A leucine in a loop of the DUF4377 domain-containing protein from Porphyromonas marks the site examined here: both CDR1 and CDR3 of the starting binder, a 120-residue nanobody, rest against it. All structures and changes in binding come from computation, and none has been checked by experiment.

Target sequence: MNNTIEEDWTEDITILVASDIVDFYPFENNGIPTKGIKVKEESDKVWKSLPVTFIAGFNYESGYEYKLQVLKNHLARHPMDGLAYSYSLKEIIYKKKVVNIP

Starting nanobody: QVQLQESGGGLVQPGGSLRLSCAASGSTVSFNIMGWYRQDPGKGRELVALILRGGSAHYAGSVKGRFTISRDNAKNTVYLEMSSLKPEDTAVYYCNAFLLGRGGYAGNFWGQGTQVTVSS

Backbone model:
Amino acid sequence: MNNTIEEDWTEDITILVASDIVDFYPFENNGIPTKGIKVKEESDKVWKSLPVTFIAGFNYESGYEYKLQVLKNHLARHPMDGLAYSYSLKEIIYKKKVVNIP
Amino acid sequence: QVQLQESGGGLVQPGGSLRLSCAASGSTVSFNIMGWYRQDPGKGRELVALILRGGSAHYAGSVKGRFTISRDNAKNTVYLEMSSLKPEDTAVYYCNAFLLGRGGYAGNFWGQGTQVTVSS
């Protein structure tokens, strides 16, 4: 009766968010940057740049570093020219103000 | 241009039920994720439930078994059926919609909120 249906899926993960707003270069924007954030999944070794709006339910404040519990939503459809996942905020584990060294 | 319109909040006695609705306009495609967050006075917004385009749903532990989220992709509308309501469910409930577009675009949209009050 039912056809096979492509399905999204989610997993709970922890991510780190760095304190500085960075340039993010959307593929469609011909090299013109928008505001971005640096994010690292706790299980990964590599920081990546994402749009400042990428984490649903999260209002980023520059000057703070964060550890967040999020749902990582894996999108089952063919990827557009972009990422095949997103994050939805569940909880701010910590929010720590970064003090610059003179 | 994306606008979210919430409805269905109100005052209800403990043990009662409410149904929230949120209709989105200004998008020609369905959102990747729609959901509900809530905010107590003096606190940040807390995830209540979300639902992906394909129908997969996630619930906060405090509402699992009492709340049901659903969506109508053709209408870009999300619903929250709330039952067995408790005073601790009192909050402003916010609709949230997320769209991941081409080239790394990310749209994160919020409604204005609807008050739910559970009080004897």

Residues are numbered sequentially along each chain, not by an antibody scheme. That leucine is the target's Leu75. Nearby, the binder's CDR2 meets target Asp8, Thr10 and Leu71, while CDR3 reaches target loops bearing Phe27, Phe54, Asp81 and Leu83. Every mutation is in the binder, and each trial is compared with the reference, the best design so far.

Trial 1 makes Asn96Lys at the base of CDR3, where the asparagine only grazes target Ala56 and Gly57. Predicted affinity is much lower, and the complex cannot be modelled with confidence. A long, charged side chain may be hard to accommodate beside these small, uncharged residues.

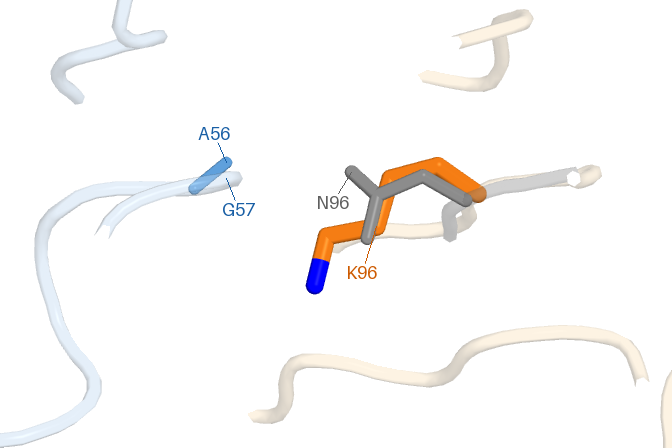
Asn96Lys near target Ala56 and Gly57, with the old side chain gray, the new one orange and target residues blue. The close-ups each come from a single predicted structure, whose polar contacts are dashed; some don't hold up in repeat predictions, and the text doesn't count them.

Trial 2 is Asn108Gln, lengthening a CDR3 amide that rests on target Thr53. The modelled interaction is essentially unchanged, so the reference stays. Glutamine hydrogen-bonds to the target backbone at Thr53, Ile55 and Gly57 and touches Ala56. These bonds may only repay the cost of desolvating and ordering a longer side chain.

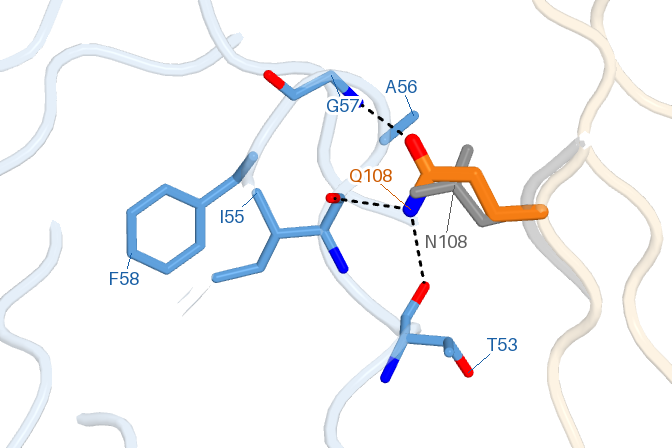
Asn108Gln beside target Thr53, Ile55, Ala56 and Gly57.

In trial 3, Ile33Tyr replaces a CDR1 residue lying against target Asn73. The modelled interaction gets much weaker. Tyrosine trades that contact for target Ala56 and a hydrogen bond to Ser88, which suggests that the ring does not fit where isoleucine sits.

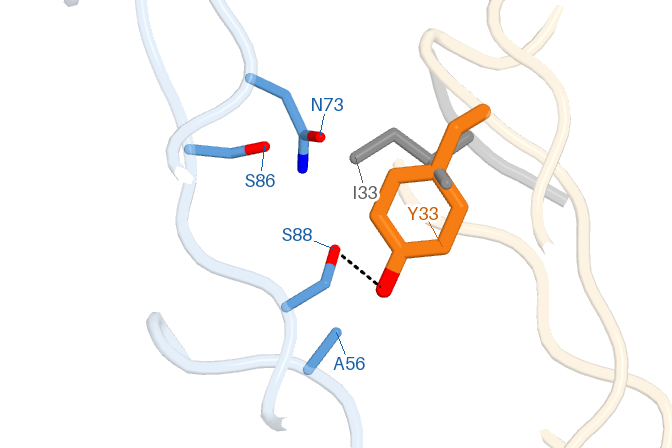
Ile33Tyr with target Ala56, Asn73, Ser86 and Ser88.

Trial 4 combines Asn32Met + Phe98Lys. The CDR1 asparagine touches target Leu75, and the CDR3 phenylalanine covers target Phe54, Ala56 and Ser86. Predicted affinity is far lower, with no reliable binding geometry. Putting a charge on a largely nonpolar patch is a plausible cause, but the two mutations cannot be separated.

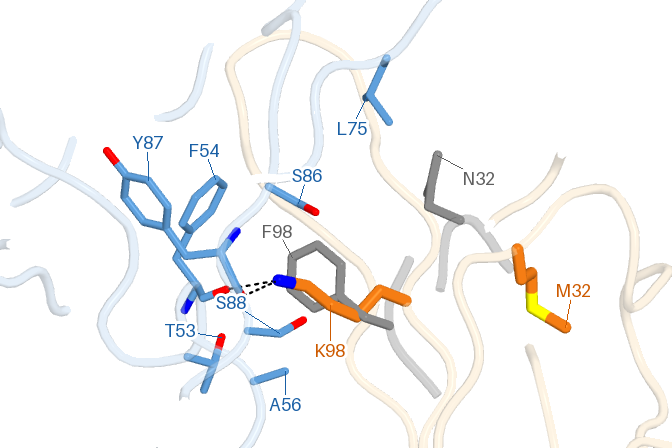
Asn32Met + Phe98Lys near target Phe54, Ala56, Leu75 and Ser86.

Leu50Glu, in trial 5, changes a CDR2 residue in contact with target Leu71. The modelled interaction becomes far weaker, and the binder's placement is uncertain. A carboxylate probably loses water here without gaining a charged partner.

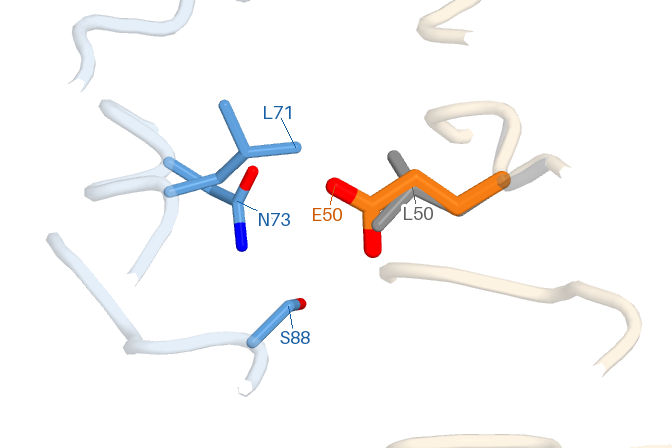
Leu50Glu, overlaid on the earlier design's pose, with target Leu71, Asn73 and Ser88.

Trial 6 pairs Leu99Val + Leu100Ile in CDR3. Leu99 has no lasting contact with the target, whereas Leu100 sits against target Phe54, Leu75 and Leu83. Predicted affinity is higher, and the pair enters the reference. Val99 still has no steady partner, and Ile100 keeps the same three. Elsewhere, binder Ile33 gains target Leu75 and binder Arg102 gains Pro79, while binder Tyr37 and Ala106 each lose a contact. Beta-branching may settle the loop, though neither mutation can be credited alone.

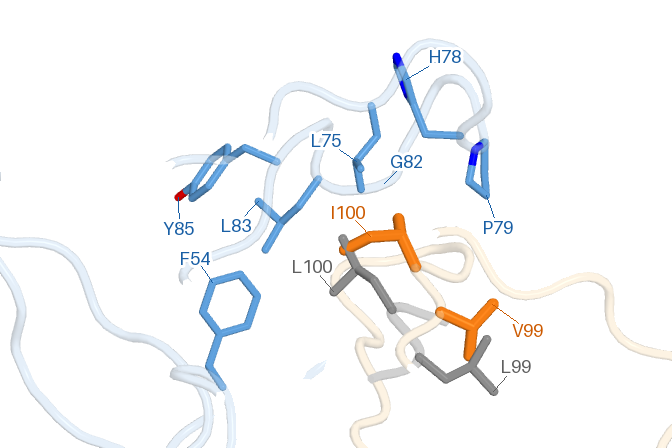
Leu99Val + Leu100Ile near target Phe54, Leu75, Pro79 and Leu83.

Trial 7 introduces Leu52Phe in CDR2, where leucine touches target Asp8 and Thr10. The modelled interaction gets stronger, making this the reference. Phenylalanine keeps both contacts and extends to target Asn73 and Leu75. Binder Tyr37 exchanges its contact with target Gly57 for a hydrogen bond to Ser88, and binder Gly54 loses its backbone bond to target Asp8. The broad ring likely covers surface that leucine cannot reach.

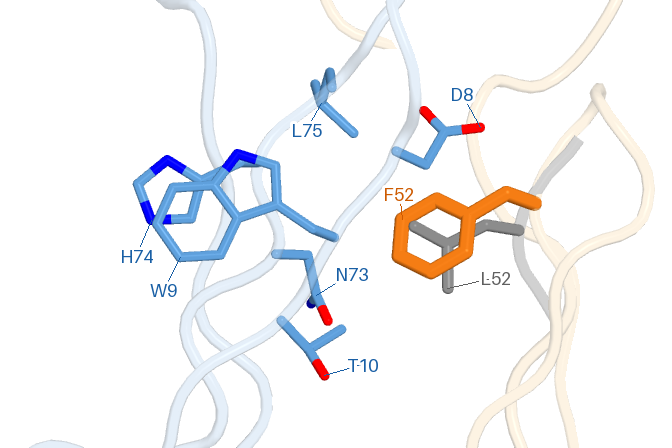
Leu52Phe with target Asp8, Thr10, Asn73 and Leu75.

Trial 8 tests Asn108Tyr. By now the asparagine hydrogen-bonds to the target backbone at Thr53 and Phe54 and touches Ala56. Predicted affinity is lower. Tyrosine lies against target Phe54 and Ala56 and bonds to Ser86 and the Tyr87 backbone, but these apparently do not make up for the amide's two bonds.

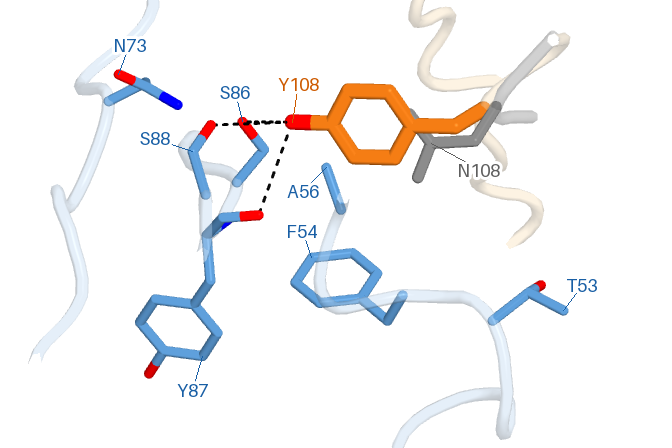
Asn108Tyr among target Thr53, Phe54, Ala56, Ser86 and Tyr87.

Trial 9 brings Arg102Asn + Gly103Tyr to CDR3. The arginine contacts target Pro79 and forms a salt bridge with Asp81, and the glycine shares a backbone hydrogen bond with target Phe27. Predicted affinity is about the same, and neither mutation is kept. Asn102 retains only Pro79. Tyr103 keeps the backbone bond, adds one to target Asp81, and leans on Phe27, Glu28 and Asp81, possibly offsetting the lost salt bridge.

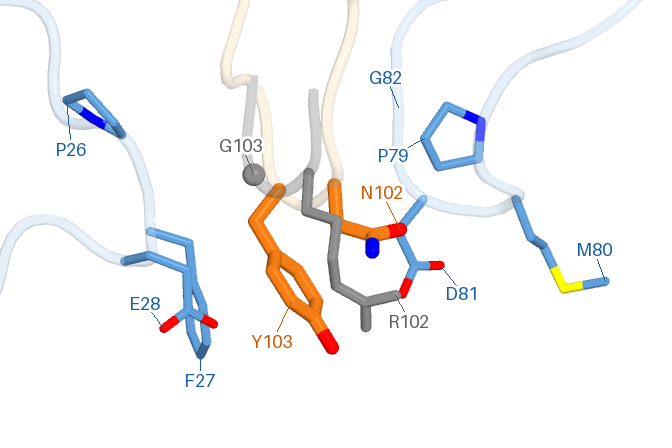
Arg102Asn + Gly103Tyr near target Phe27, Glu28, Pro79 and Asp81.

In trial 10 the mutations are Leu50Pro + Ile100Leu. Leu50 now only brushes target Leu71, Asn73 and Ser88, while Ile100 meets target Leu75, Pro79 and Leu83. The modelled interaction gets weaker. Pro50 just reaches Leu71, and Leu100 swaps Pro79 for target Ala84; binder Arg102 also loses Pro79. Proline may strain its strand, or leucine may shift CDR3, and the trial cannot tell which.

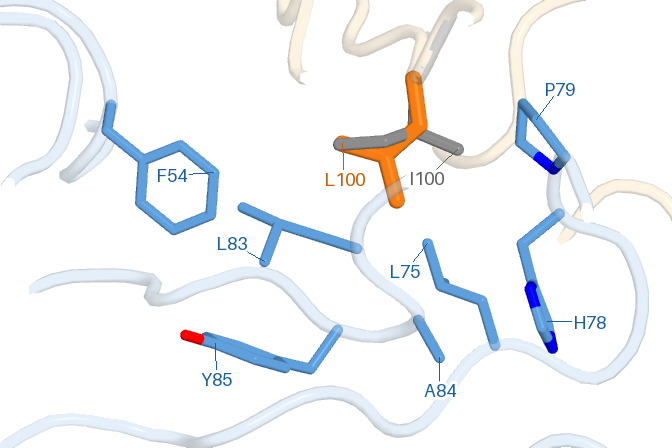
Ile100Leu with target Leu75, Pro79, Leu83 and Ala84.

Trial 11 is Gly104Leu, at a CDR3 position that skims target Phe24, Phe27, Asp81 and Gly82. Predicted affinity is higher, and the reference takes on the mutation. Leucine nestles against target Phe24 and Leu83. Burying this nonpolar surface seems to outweigh the loss of the backbone bond between binder Gly103 and target Phe27.

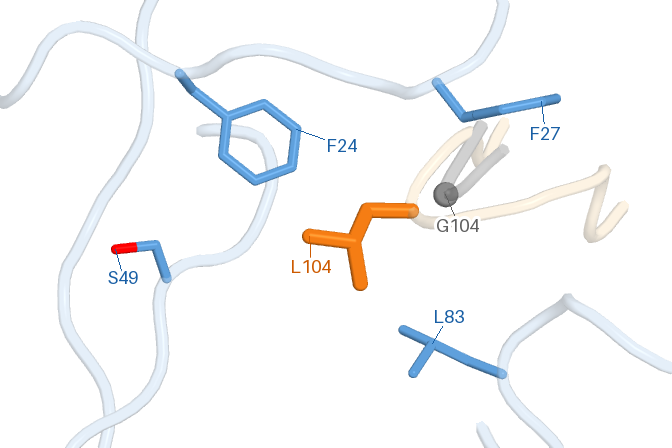
Gly104Leu with target Phe24, Phe27, Ser49 and Leu83.

Phe52Leu, in trial 12, removes the ring spanning target Asp8, Thr10, Asn73 and Leu75. The modelled interaction weakens. Leucine keeps the first three but misses Leu75, and binder Tyr37 and Asn108 each lose a hydrogen bond, although some packing is gained elsewhere. Together with trial 7, this suggests that reaching Leu75 matters.

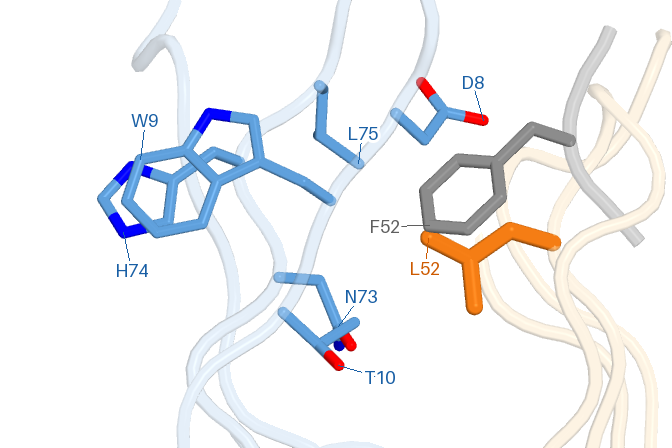
Phe52Leu against target Asp8, Thr10, Asn73 and Leu75.

Trial 13 makes Ile33Val, shortening a side chain that now touches target Asn73 and Leu75. Predicted affinity is lower. Valine loses both and only grazes target Ala56 and Ser88. The binder shifts, and its Asn32 lets go of target Leu75 and the Arg77 backbone. Since tyrosine also fares poorly, this position appears to need a close match in size.

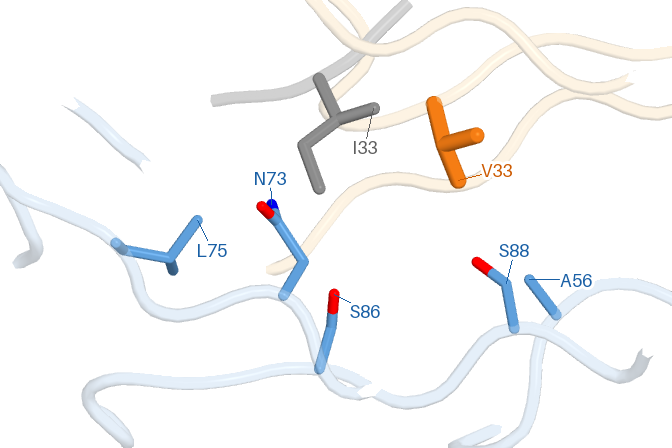
Ile33Val with target Ala56, Asn73, Leu75 and Ser88.

Trial 14 tries Tyr105Ile in CDR3, where tyrosine scarcely meets target Glu28. The modelled interaction holds roughly steady, as does the reference. Isoleucine makes only glancing contact with target Pro26, Phe27 and Glu28, so neither side chain seems to contribute much.

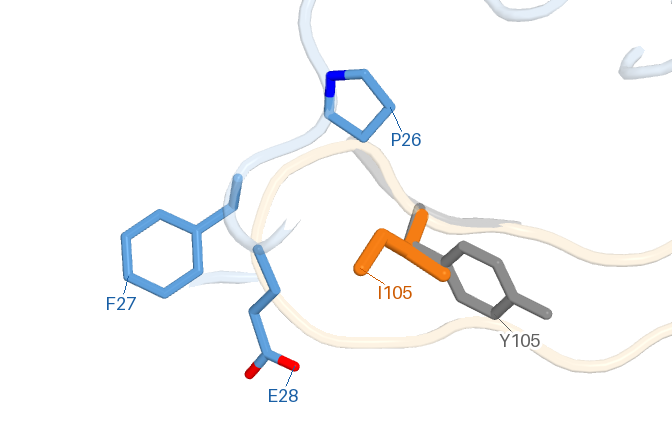
Tyr105Ile beside target Pro26, Phe27 and Glu28.

Trial 15 applies Asn108Tyr to the reference carrying Leu104, with the asparagine still bonded to the target backbone at Thr53 and Phe54. Predicted affinity is lower. The ring now lies on those two residues and keeps the Thr53 bond, but the Phe54 bond and Ala56 contact are gone. Both tyrosine trials suggest that a compact amide suits this loop better.

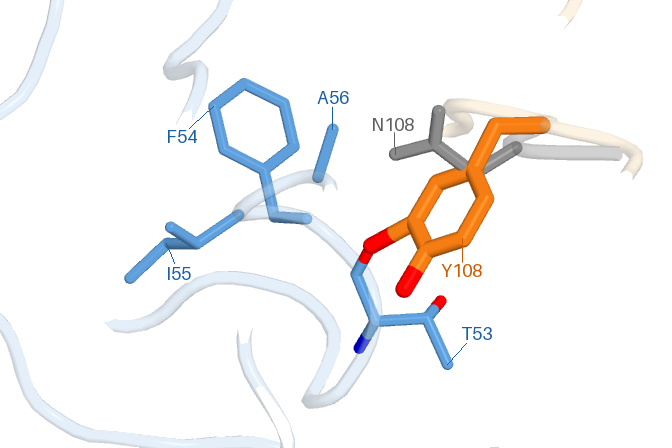
Asn108Tyr with target Thr53, Phe54, Ile55 and Ala56.

Trial 16 joins Gly101Ala + Asn108Gln. The CDR3 glycine lightly touches target Pro79, Gly82 and Leu83, and the asparagine has the same two backbone bonds. The modelled interaction gets much weaker. Ala101 stays close to Pro79 and Gly82, and Gln108 bonds to the target backbone at Thr53 and Gly57. Binder Tyr37 and Trp110 lose target Ala56, and Tyr37 also loses its Ser88 bond. Glutamine was neutral in trial 2, so the loop may need glycine's flexibility, but the reference has changed since then and the cause is not isolated.

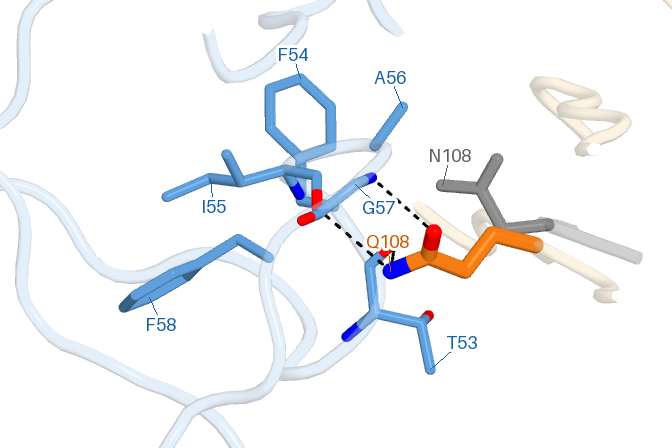
Asn108Gln beside target Thr53, Phe54, Ala56 and Gly57.

In trial 17, Phe98Tyr adds a hydroxyl to a ring that now rests on target Ser86. Predicted affinity is much lower. Tyrosine keeps Ser86, touches target Phe54 and hydrogen-bonds to its backbone. Binder Asn108 loses its own bond to that backbone and its Ala56 contact, and binder Tyr37 loses the Ser88 bond. The hydroxyl probably competes with Asn108 and disturbs its neighbours.

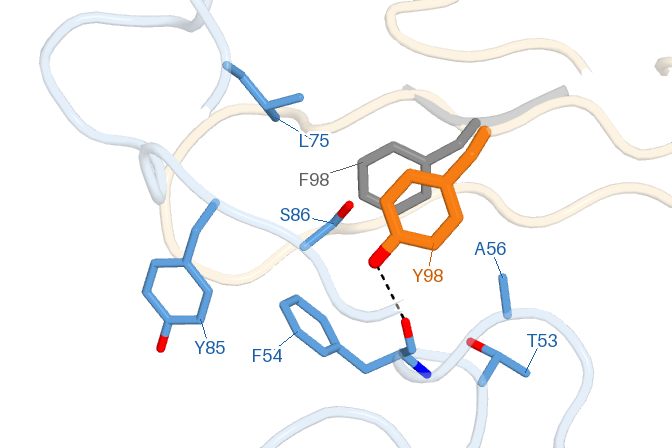
Phe98Tyr with target Thr53, Phe54, Ala56 and Ser86.

The best design is the reference from trial 11, carrying Leu52Phe + Leu99Val + Leu100Ile + Gly104Leu. Its interface is modelled with confidence, and its predicted affinity is much higher than that of the starting nanobody.

Final nanobody: QVQLQESGGGLVQPGGSLRLSCAASGSTVSFNIMGWYRQDPGKGRELVALIFRGGSAHYAGSVKGRFTISRDNAKNTVYLEMSSLKPEDTAVYYCNAFVIGRGLYAGNFWGQGTQVTVSS

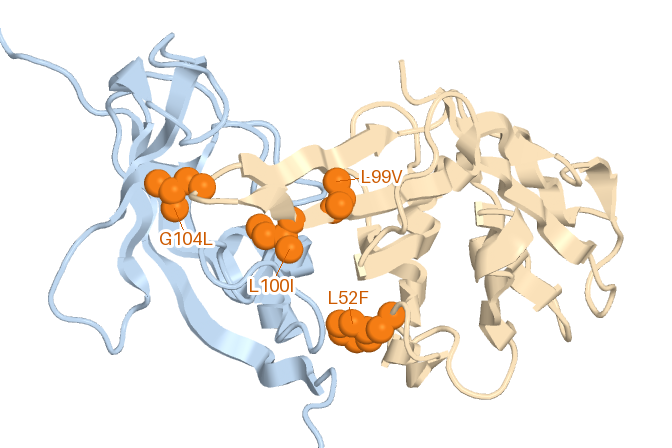
The final complex, with the target pale blue, the binder pale orange and the side chains that differ from the start as orange spheres.

The predictions favor nonpolar coverage of the target's Leu75 and Leu83. On the binder, that means isoleucine at 33, phenylalanine at 52 and leucine at 104, with Val99 and Ile100 supported as a pair. They also favor phenylalanine at 98 and a small amide at 108, where it can bond to the target backbone at Thr53 and Phe54. Binder Tyr37 bonds to target Ser88, a link lost in several designs with lower predicted affinity. Position 105 looks tolerant, and Arg102 can give up its salt bridge to target Asp81 when Tyr103 is introduced alongside.

The changes they disfavor are lysine at 96, glutamate at 50, tyrosine at 33, 98 or 108, and shorter side chains at 33 or 52. Met32, Lys98, Pro50 and Ala101 deserve caution, although each is tested only in a pair. At this site, closely fitted hydrophobic packing is predicted to help more than additional side-chain hydrogen bonds.